Target: lipoate--protein ligase from Candidatus Bathyarchaeota archaeon (possibly one domain of it): MERSADYKASGGKLVRIRLTEEAGHIRSVRITGDFFLIPEESVGKLEKMLEDTPLREQEIRLLVNRFYSATQAQGAGVTPDDFVKALLATREV
Starting binder, a nanobody: QVQLQESGGGLVQPGGSLRLSCAASGSISSLNSVGWYRQPPGKQREWVATIFSDGFTIYADSVKGRFAISRDNAKNTVYLQMNDLKPEDTAVYYCNAEKNGASSWGQGTQVTVSS

Predicted structure:
Amino acid sequence: MERSADYKASGGKLVRIRLTEEAGHIRSVRITGDFFLIPEESVGKLEKMLEDTPLREQEIRLLVNRFYSATQAQGAGVTPDDFVKALLATREV
Amino acid sequence: QVQLQESGGGLVQPGGSLRLSCAASGSISSLNSVGWYRQPPGKQREWVATIFSDGFTIYADSVKGRFAISRDNAKNTVYLQMNDLKPEDTAVYYCNAEKNGASSWGQGTQVTVSS
């Protein structure tokens, strides 16, 4: 099942999610937007880490936290909570 | 979790300057990034500027050349120098800091640019 959201982050930047879900789990995900995240490859690492993750708030929050701790990613115009909310917003379709 | 307190807001004329401060409860050198956001009256909060852990800075187009973000690690404080202020800069300004995926926000400080 394909799901999507165009989420407006807390600073007004766009976070766009396009994912496929099967049996309540993320199969694949693409994250784009006009936010800035360094190192640049960090977004791709988050996308990869989200594969096979349950599309539920607790699991998504834990995974996003783990992503930041593991990669030391730094954002401008986007916060960790913005990614969590953007991913969960895909369930509202 | 880092606690943040903004200060330095106030009323200023167009063309004037203000310096905002964001005091942190712990060492800012251990933070991933620190940023300034603003919420104009009746509008959604918008990103203004960010300083990264290595000192690199990035700005929203609307403030480039007029605003400068900096930090003083010894004082655990991040600053936003705002020059050539315009009525459109009127907003509540918030400081945001990130550490290990956790985000902290200050209470906000009001900046009003009015003739």

No binding measurements support anything below: the structures and the verdicts on binding are all computed. Residues are numbered sequentially along each chain, and "the reference" means the best design so far.

## Variant 1: N32S and S53T

Both substitutions were made in the starting design. N32, in CDR1, only grazed target residues Q72, A73 and Q74. S53, in CDR2, hydrogen-bonded to target Q74 through both its backbone and its side chain.

Carrying N32S and S53T, the binder was predicted to bind better than the reference. In the model, S32 had no lasting target contact, while T53 kept both hydrogen bonds and also lay against Q74. Threonine keeps serine's hydroxyl and adds a methyl group, which may explain the extra contact. The pair was never separated, so neither substitution can claim the gain. Both were carried forward.

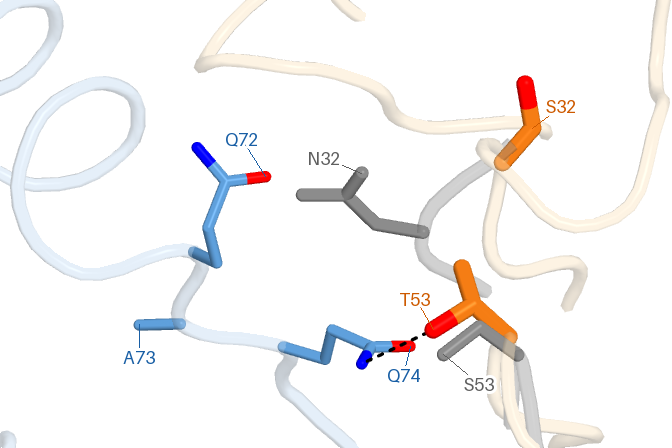
Close-up of N32S and S53T, with the old side chains gray, the new ones orange and target residues Q72, A73 and Q74 blue. In every panel, a dashed line is a polar contact in that particular model; the text counts only contacts that most of the models share.

## Variant 2: S32L and S33N

This variant changed two neighbors in CDR1. S32 had no steady contact with the target, and S33 rested against target Q74.

S32L with S33N was likely, relative to the reference, beneficial for binding the target. N33 still rested on Q74, and its side chain now hydrogen-bonded to the backbone of target G75. L32 made no steady contact of its own. Farther off, in CDR3, the backbone of N100 gained a hydrogen bond to target S69, while E98 lost its contact with T79. Asparagine's longer, polar side chain probably accounts for the new bond to G75, but what L32 contributed is unclear. Both substitutions joined the reference.

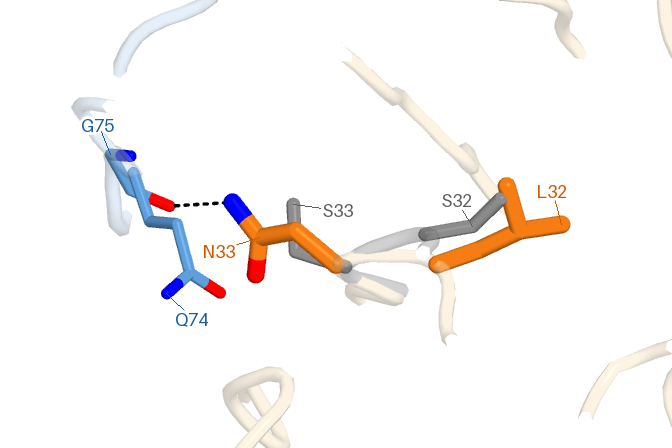
Close-up of S32L and S33N beside target residues Q74 and G75.

## Variant 3: N33D and N100G

N33 lay against target Q74, with its side chain hydrogen-bonded to the backbone of G75. N100, in CDR3, touched target S69 and hydrogen-bonded to it through its own backbone.

The binder with N33D and N100G was expected to bind the target far less avidly than the reference. The model gave no trustworthy placement for it, so no new contacts can be read. N33D put a negative charge where a neutral amide had fitted, and N100G removed a side chain that touched S69. Either could have hurt, and the result does not say which did. The reference stayed as it was.

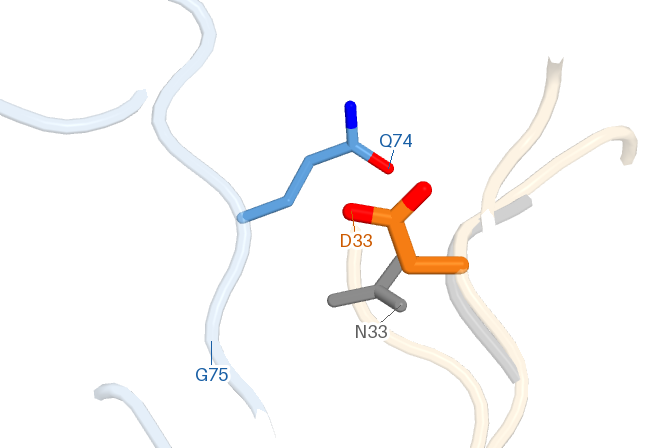
Close-up of N33D, laid onto the earlier design's pose, near target residues Q74 and G75.

## Variant 4: N33G and G101I

N33 was again the residue bonded to the target's G75 backbone and resting on Q74. G101, in CDR3, came only lightly against target residues N65, Y68 and P80.

Carrying N33G and G101I, the binder was probably a much weaker binder than the reference. Its predicted position on the target was too uncertain to yield contacts. Glycine has no side chain with which to replace N33's contacts, while isoleucine added bulk where the reference had none. Those losses and additions came together, so the blame cannot be divided. Neither substitution was kept.

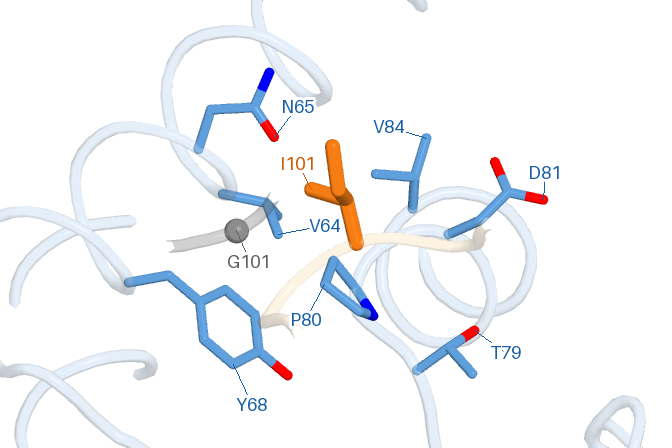
Close-up of G101I, laid onto the earlier design's pose, with target residues V64, N65, Y68, T79, P80, D81 and V84.

## Variant 5: S29F and N33S

S29, in CDR1, had no steady contact with the target. N33 held its place on Q74 and its side-chain bond to the backbone of G75.

The S29F and N33S variant, set against the reference, was predicted to be a far weaker binder of the target. No dependable arrangement of the complex emerged. S33 had been present in the first variant, which was itself modelled as an improvement, so serine there is not ruled out in every setting. The large aromatic ring at position 29 may have disturbed CDR1, though this pair cannot prove it. The reference did not change.

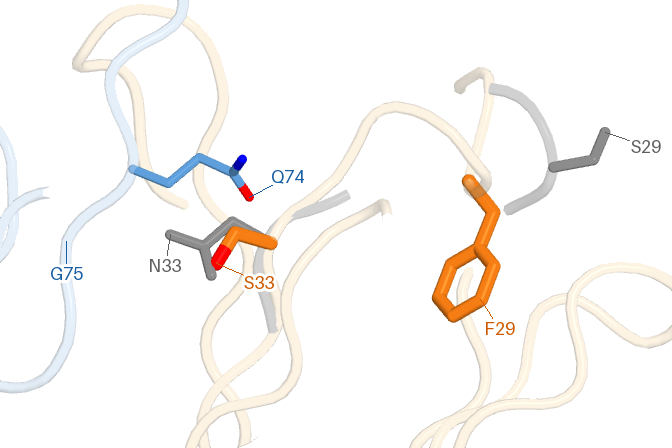
Close-up of S29F and N33S, laid onto the earlier design's pose, near target residues Q74 and G75.

## Variant 6: N100D and G101P

These substitutions sat side by side in CDR3. N100 touched target S69 and bonded to it through its backbone; G101 was in slight contact with N65, Y68 and P80.

Carrying N100D and G101P, the binder was predicted to bind far worse than the reference. The model could not settle how the variant sat on the target. N100D introduced a negative charge, and G101P exchanged the most flexible residue for a rigid one. A stiffer loop might no longer have presented position 100 to S69, but the charge is an equally open suspect. The earlier design remained the reference.

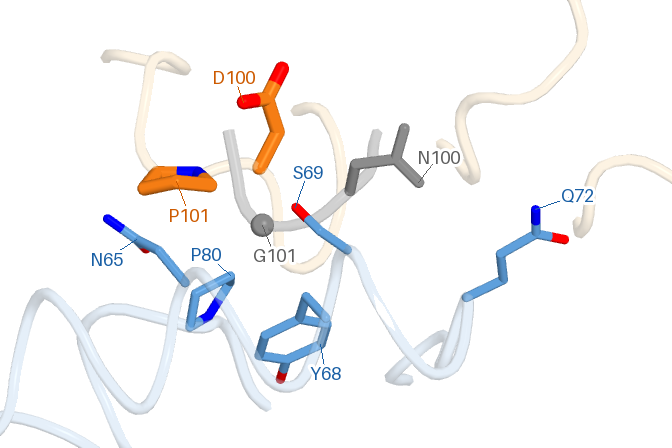
Close-up of N100D and G101P, laid onto the earlier design's pose, with target residues N65, Y68, S69, Q72 and P80.

## Variant 7: N33Y and G101I

Here N33, with its contacts to target Q74 and the G75 backbone, became tyrosine. G101, lightly placed against N65, Y68 and P80, became isoleucine.

N33Y with G101I was likely, relative to the reference, strongly detrimental to binding the target. The computed complex was too unsure to show what Y33 or I101 touched. Both new side chains are much larger than the ones they replaced, so crowding is a plausible cause. Whether it arose in CDR1, CDR3 or both is unknown. The reference was retained.

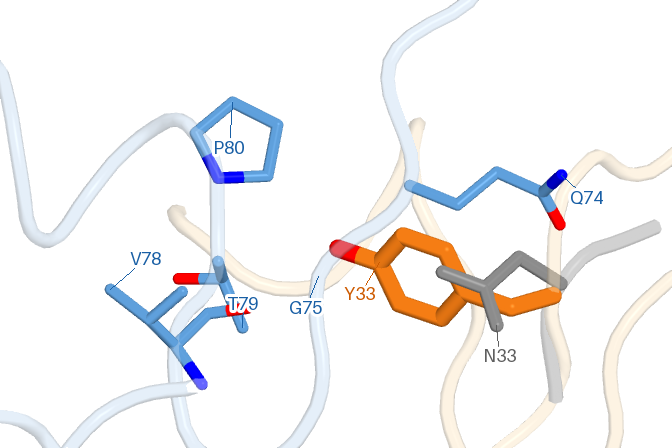
Close-up of N33Y, laid onto the earlier design's pose, with target residues Q74, G75, V78, T79 and P80.

## Variant 8: F52N and G101V

F52, in CDR2, lay against target residues I38, Q74 and A76, on strands of the target. G101 made its usual light contact with N65, Y68 and P80.

The binder with F52N and G101V was expected to bind the target far less avidly than the reference. No reliable binding position was found. F52N replaced a broad, greasy ring with a small polar side chain, a poor exchange beside I38 and A76. That is a likely contributor, but G101V also added bulk in CDR3. Neither change was adopted.

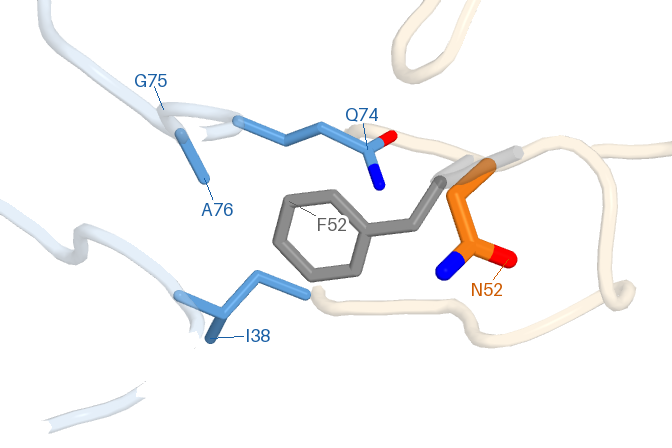
Close-up of F52N, laid onto the earlier design's pose, with target residues I38, Q74, G75 and A76.

## Variant 9: N100K and G101F

The same CDR3 pair was altered again: N100, which met target S69 by contact and by a backbone hydrogen bond, and G101, which brushed N65, Y68 and P80.

Carrying N100K and G101F, the binder was probably a much weaker binder than the reference. The model placed it without enough confidence for its contacts to be described. Lysine is longer than asparagine and positively charged, and phenylalanine is far larger than glycine. Two big side chains in a tight stretch of loop may have kept CDR3 from its former position. The reference carried on unchanged.

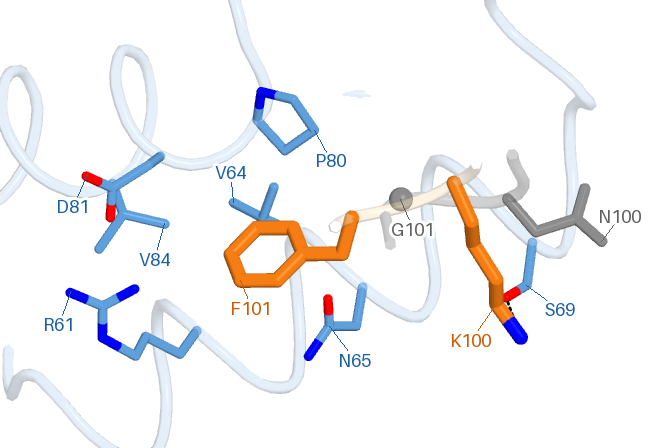
Close-up of N100K and G101F, with target residues R61, V64, N65, S69, P80, D81 and V84.

## Variant 10: T53D and I58L

Both positions lie in CDR2. T53 lay on target Q74 and hydrogen-bonded to it through backbone and side chain. I58 rested against target F36.

The T53D and I58L variant, set against the reference, was predicted to be a far weaker binder of the target. The pose was too doubtful to interpret. T53D is the greater chemical change, since it adds a negative charge and loses threonine's methyl group. I58L keeps a greasy side chain of the same size but alters its shape, so it cannot be cleared either. The reference kept T53 and I58.

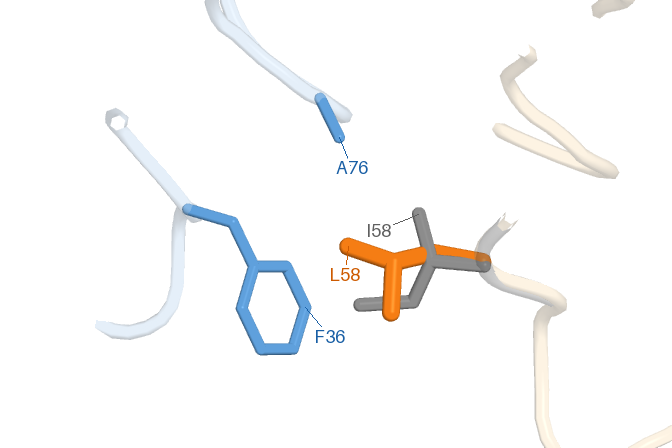
Close-up of I58L, laid onto the earlier design's pose, with target residues F36 and A76.

## Variant 11: E98P and G101L

E98, in CDR3, lay against target P80. Three residues along, G101 came lightly against N65, Y68 and P80.

Carrying E98P and G101L, the binder was predicted to bind far worse than the reference. Its modelled placement could not be trusted. Proline stiffens the chain and leucine takes up room that glycine left free, so the shape of CDR3 may have suffered at two points. The separate costs were not resolved. The reference stood.

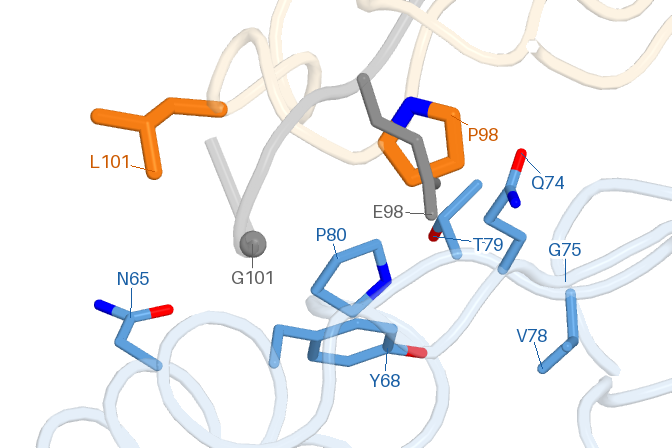
Close-up of E98P and G101L, laid onto the earlier design's pose, with target residues N65, Y68, Q74, G75, V78, T79 and P80.

## Variant 12: N33S and F52Y

This variant paired CDR1 with CDR2. N33 contacted target Q74 and the backbone of G75, and F52 covered I38, Q74 and A76.

N33S with F52Y was likely, relative to the reference, strongly detrimental to binding the target. No settled complex was predicted. Tyrosine keeps the aromatic ring but adds a hydroxyl, which may be unwelcome near greasy I38 and A76. The shorter S33 might also have given up the bond to G75, so the cause remains shared. Both substitutions were dropped.

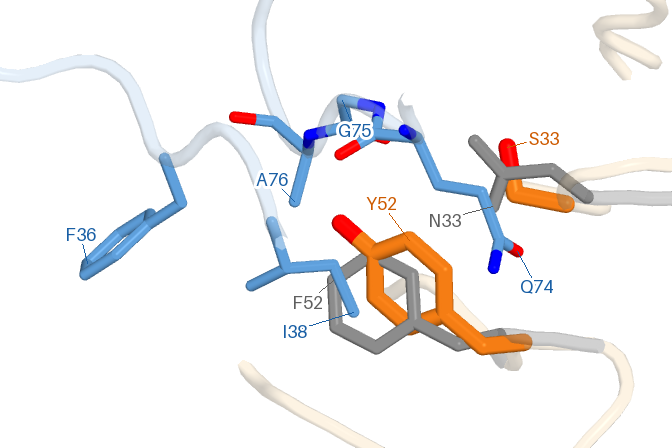
Close-up of N33S and F52Y, laid onto the earlier design's pose, with target residues F36, I38, Q74, G75 and A76.

## Variant 13: T50P and G101P

T50, in CDR2, lay against target A76. G101, in CDR3, had its slight contact with N65, Y68 and P80.

The binder with T50P and G101P was expected to bind the target far less avidly than the reference. The model offered no firm position for either proline against the target. Two rigid residues in two different loops could have shifted the backbone in both, though either might have been enough alone. The reference was left intact.

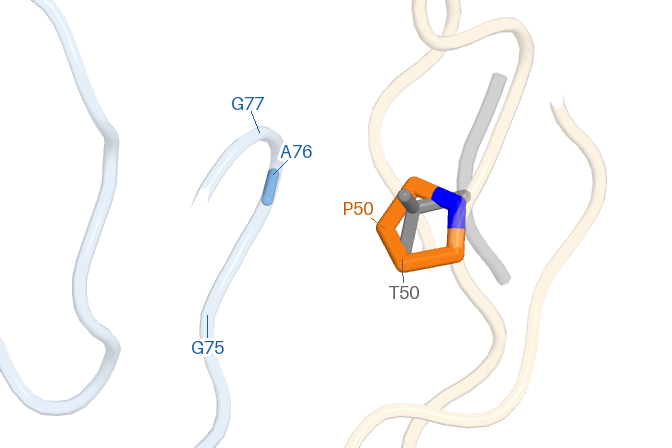
Close-up of T50P, with target residues G75, A76 and G77.

## Variant 14: F52V and E98N

F52 lay across target I38, Q74 and A76, while E98 rested on target P80.

Carrying F52V and E98N, the binder was probably a much weaker binder than the reference. How it would sit on the target was left unresolved. Valine is greasy, like phenylalanine, but much smaller and without a ring, so it probably covered less of the target's strands. E98N shortened the side chain and removed its charge, and its share of the loss is unknown. Neither entered the reference.

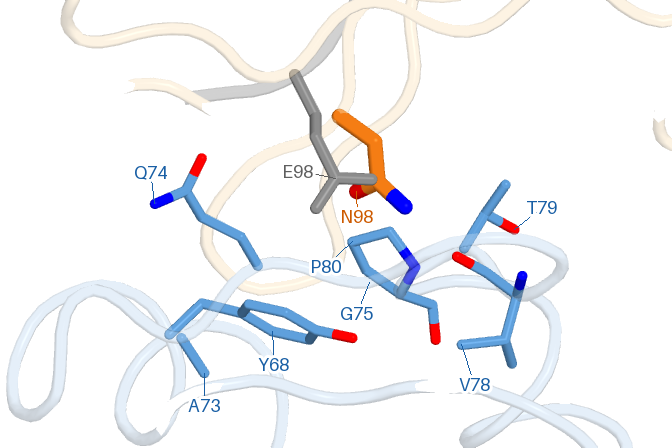
Close-up of E98N, laid onto the earlier design's pose, with target residues Y68, A73, Q74, G75, V78, T79 and P80.

## Variant 15: T53S and G101R

T53 touched target Q74 and held two hydrogen bonds to it. G101 sat lightly by N65, Y68 and P80.

The T53S and G101R variant, set against the reference, was predicted to be a far weaker binder of the target. The model lost any confident view of the interface. S53 had made both hydrogen bonds to Q74 in the starting design, so the missing methyl group seems a small change for so large a drop. The long, charged arginine is the likelier culprit, though it was not tested alone. The reference did not move.

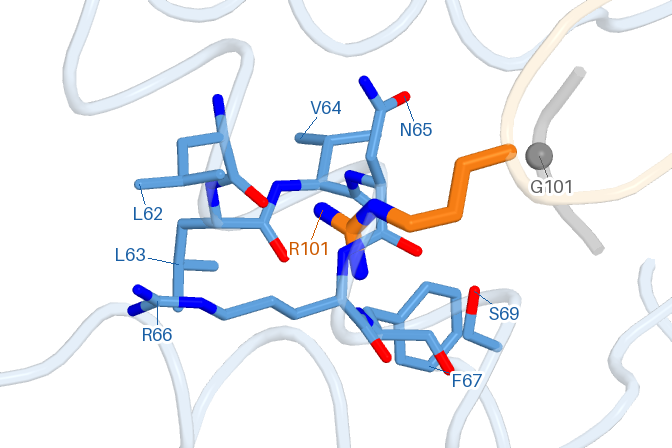
Close-up of G101R, laid onto the earlier design's pose, with target residues L62, L63, V64, N65, R66, F67 and S69.

## Variant 16: F52Y and S103R

F52 again covered target I38, Q74 and A76. S103, near the end of CDR3, made only a faint contact with target P80.

Carrying F52Y and S103R, the binder was predicted to bind far worse than the reference. No credible pose came out of the model. The added hydroxyl at position 52 and the long positive charge at position 103 are both reasonable suspects, and the contacts do not separate them. Neither was carried forward.

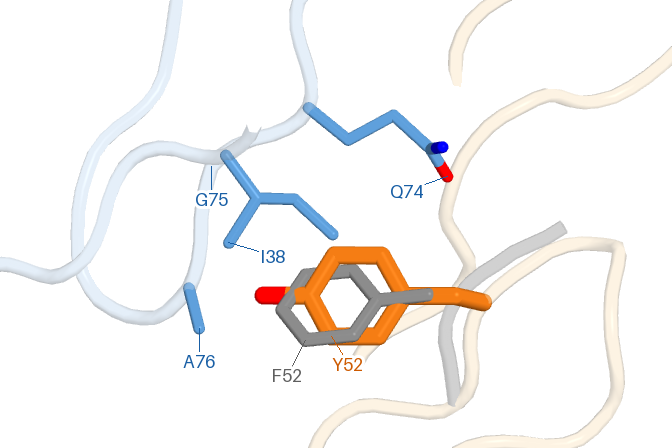
Close-up of F52Y, laid onto the earlier design's pose, with target residues I38, Q74, G75 and A76.

## Final design

The best design overall was the one from variant 2, which differs from the start by N32L, S33N and S53T. It was predicted to bind far better than the starting design, with moderate confidence in its interface.

Final binder: QVQLQESGGGLVQPGGSLRLSCAASGSISSLLNVGWYRQPPGKQREWVATIFTDGFTIYADSVKGRFAISRDNAKNTVYLQMNDLKPEDTAVYYCNAEKNGASSWGQGTQVTVSS

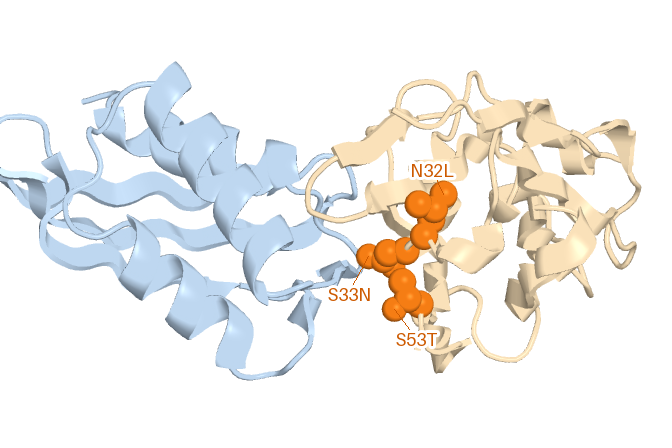
The whole final complex, with the target pale blue, the binder pale orange and the side chains that differ from the start shown as orange spheres.

## What this target wants from a binder

The predictions favor a binder that grips the target's Q74 to G77 stretch from several sides. At position 53, a small side chain with a hydroxyl suits Q74, and threonine appeared in the best design. At position 33, asparagine reached both Q74 and the backbone of G75; aspartate, glycine, serine and tyrosine all came out worse there, though always alongside a second change.

Position 52 appears to want phenylalanine, a broad, greasy ring against I38, Q74 and A76. Asparagine, valine and tyrosine each accompanied a large predicted loss. T50 on A76 and I58 on F36 are best left alone, on thinner evidence. The framework also contributed: W47 met G11, K13, A76 and G77, Y37 lay on G11, and Q44 touched K8 and bonded to the backbone of A9. None of these three was varied, so keeping them is the cautious choice.

In CDR3, N100 met S69 and E98 rested on P80, and no replacement tried at either was favored. G101 is best kept as glycine: isoleucine, valine, leucine, phenylalanine, proline and arginine all featured in much weaker predicted binders. Every one of them came with a partner, so this is a consistent pattern rather than proof. Overall, the predictions advise against added bulk or stiffness in CDR3, new charge at the contact positions, and the loss of the ring at position 52.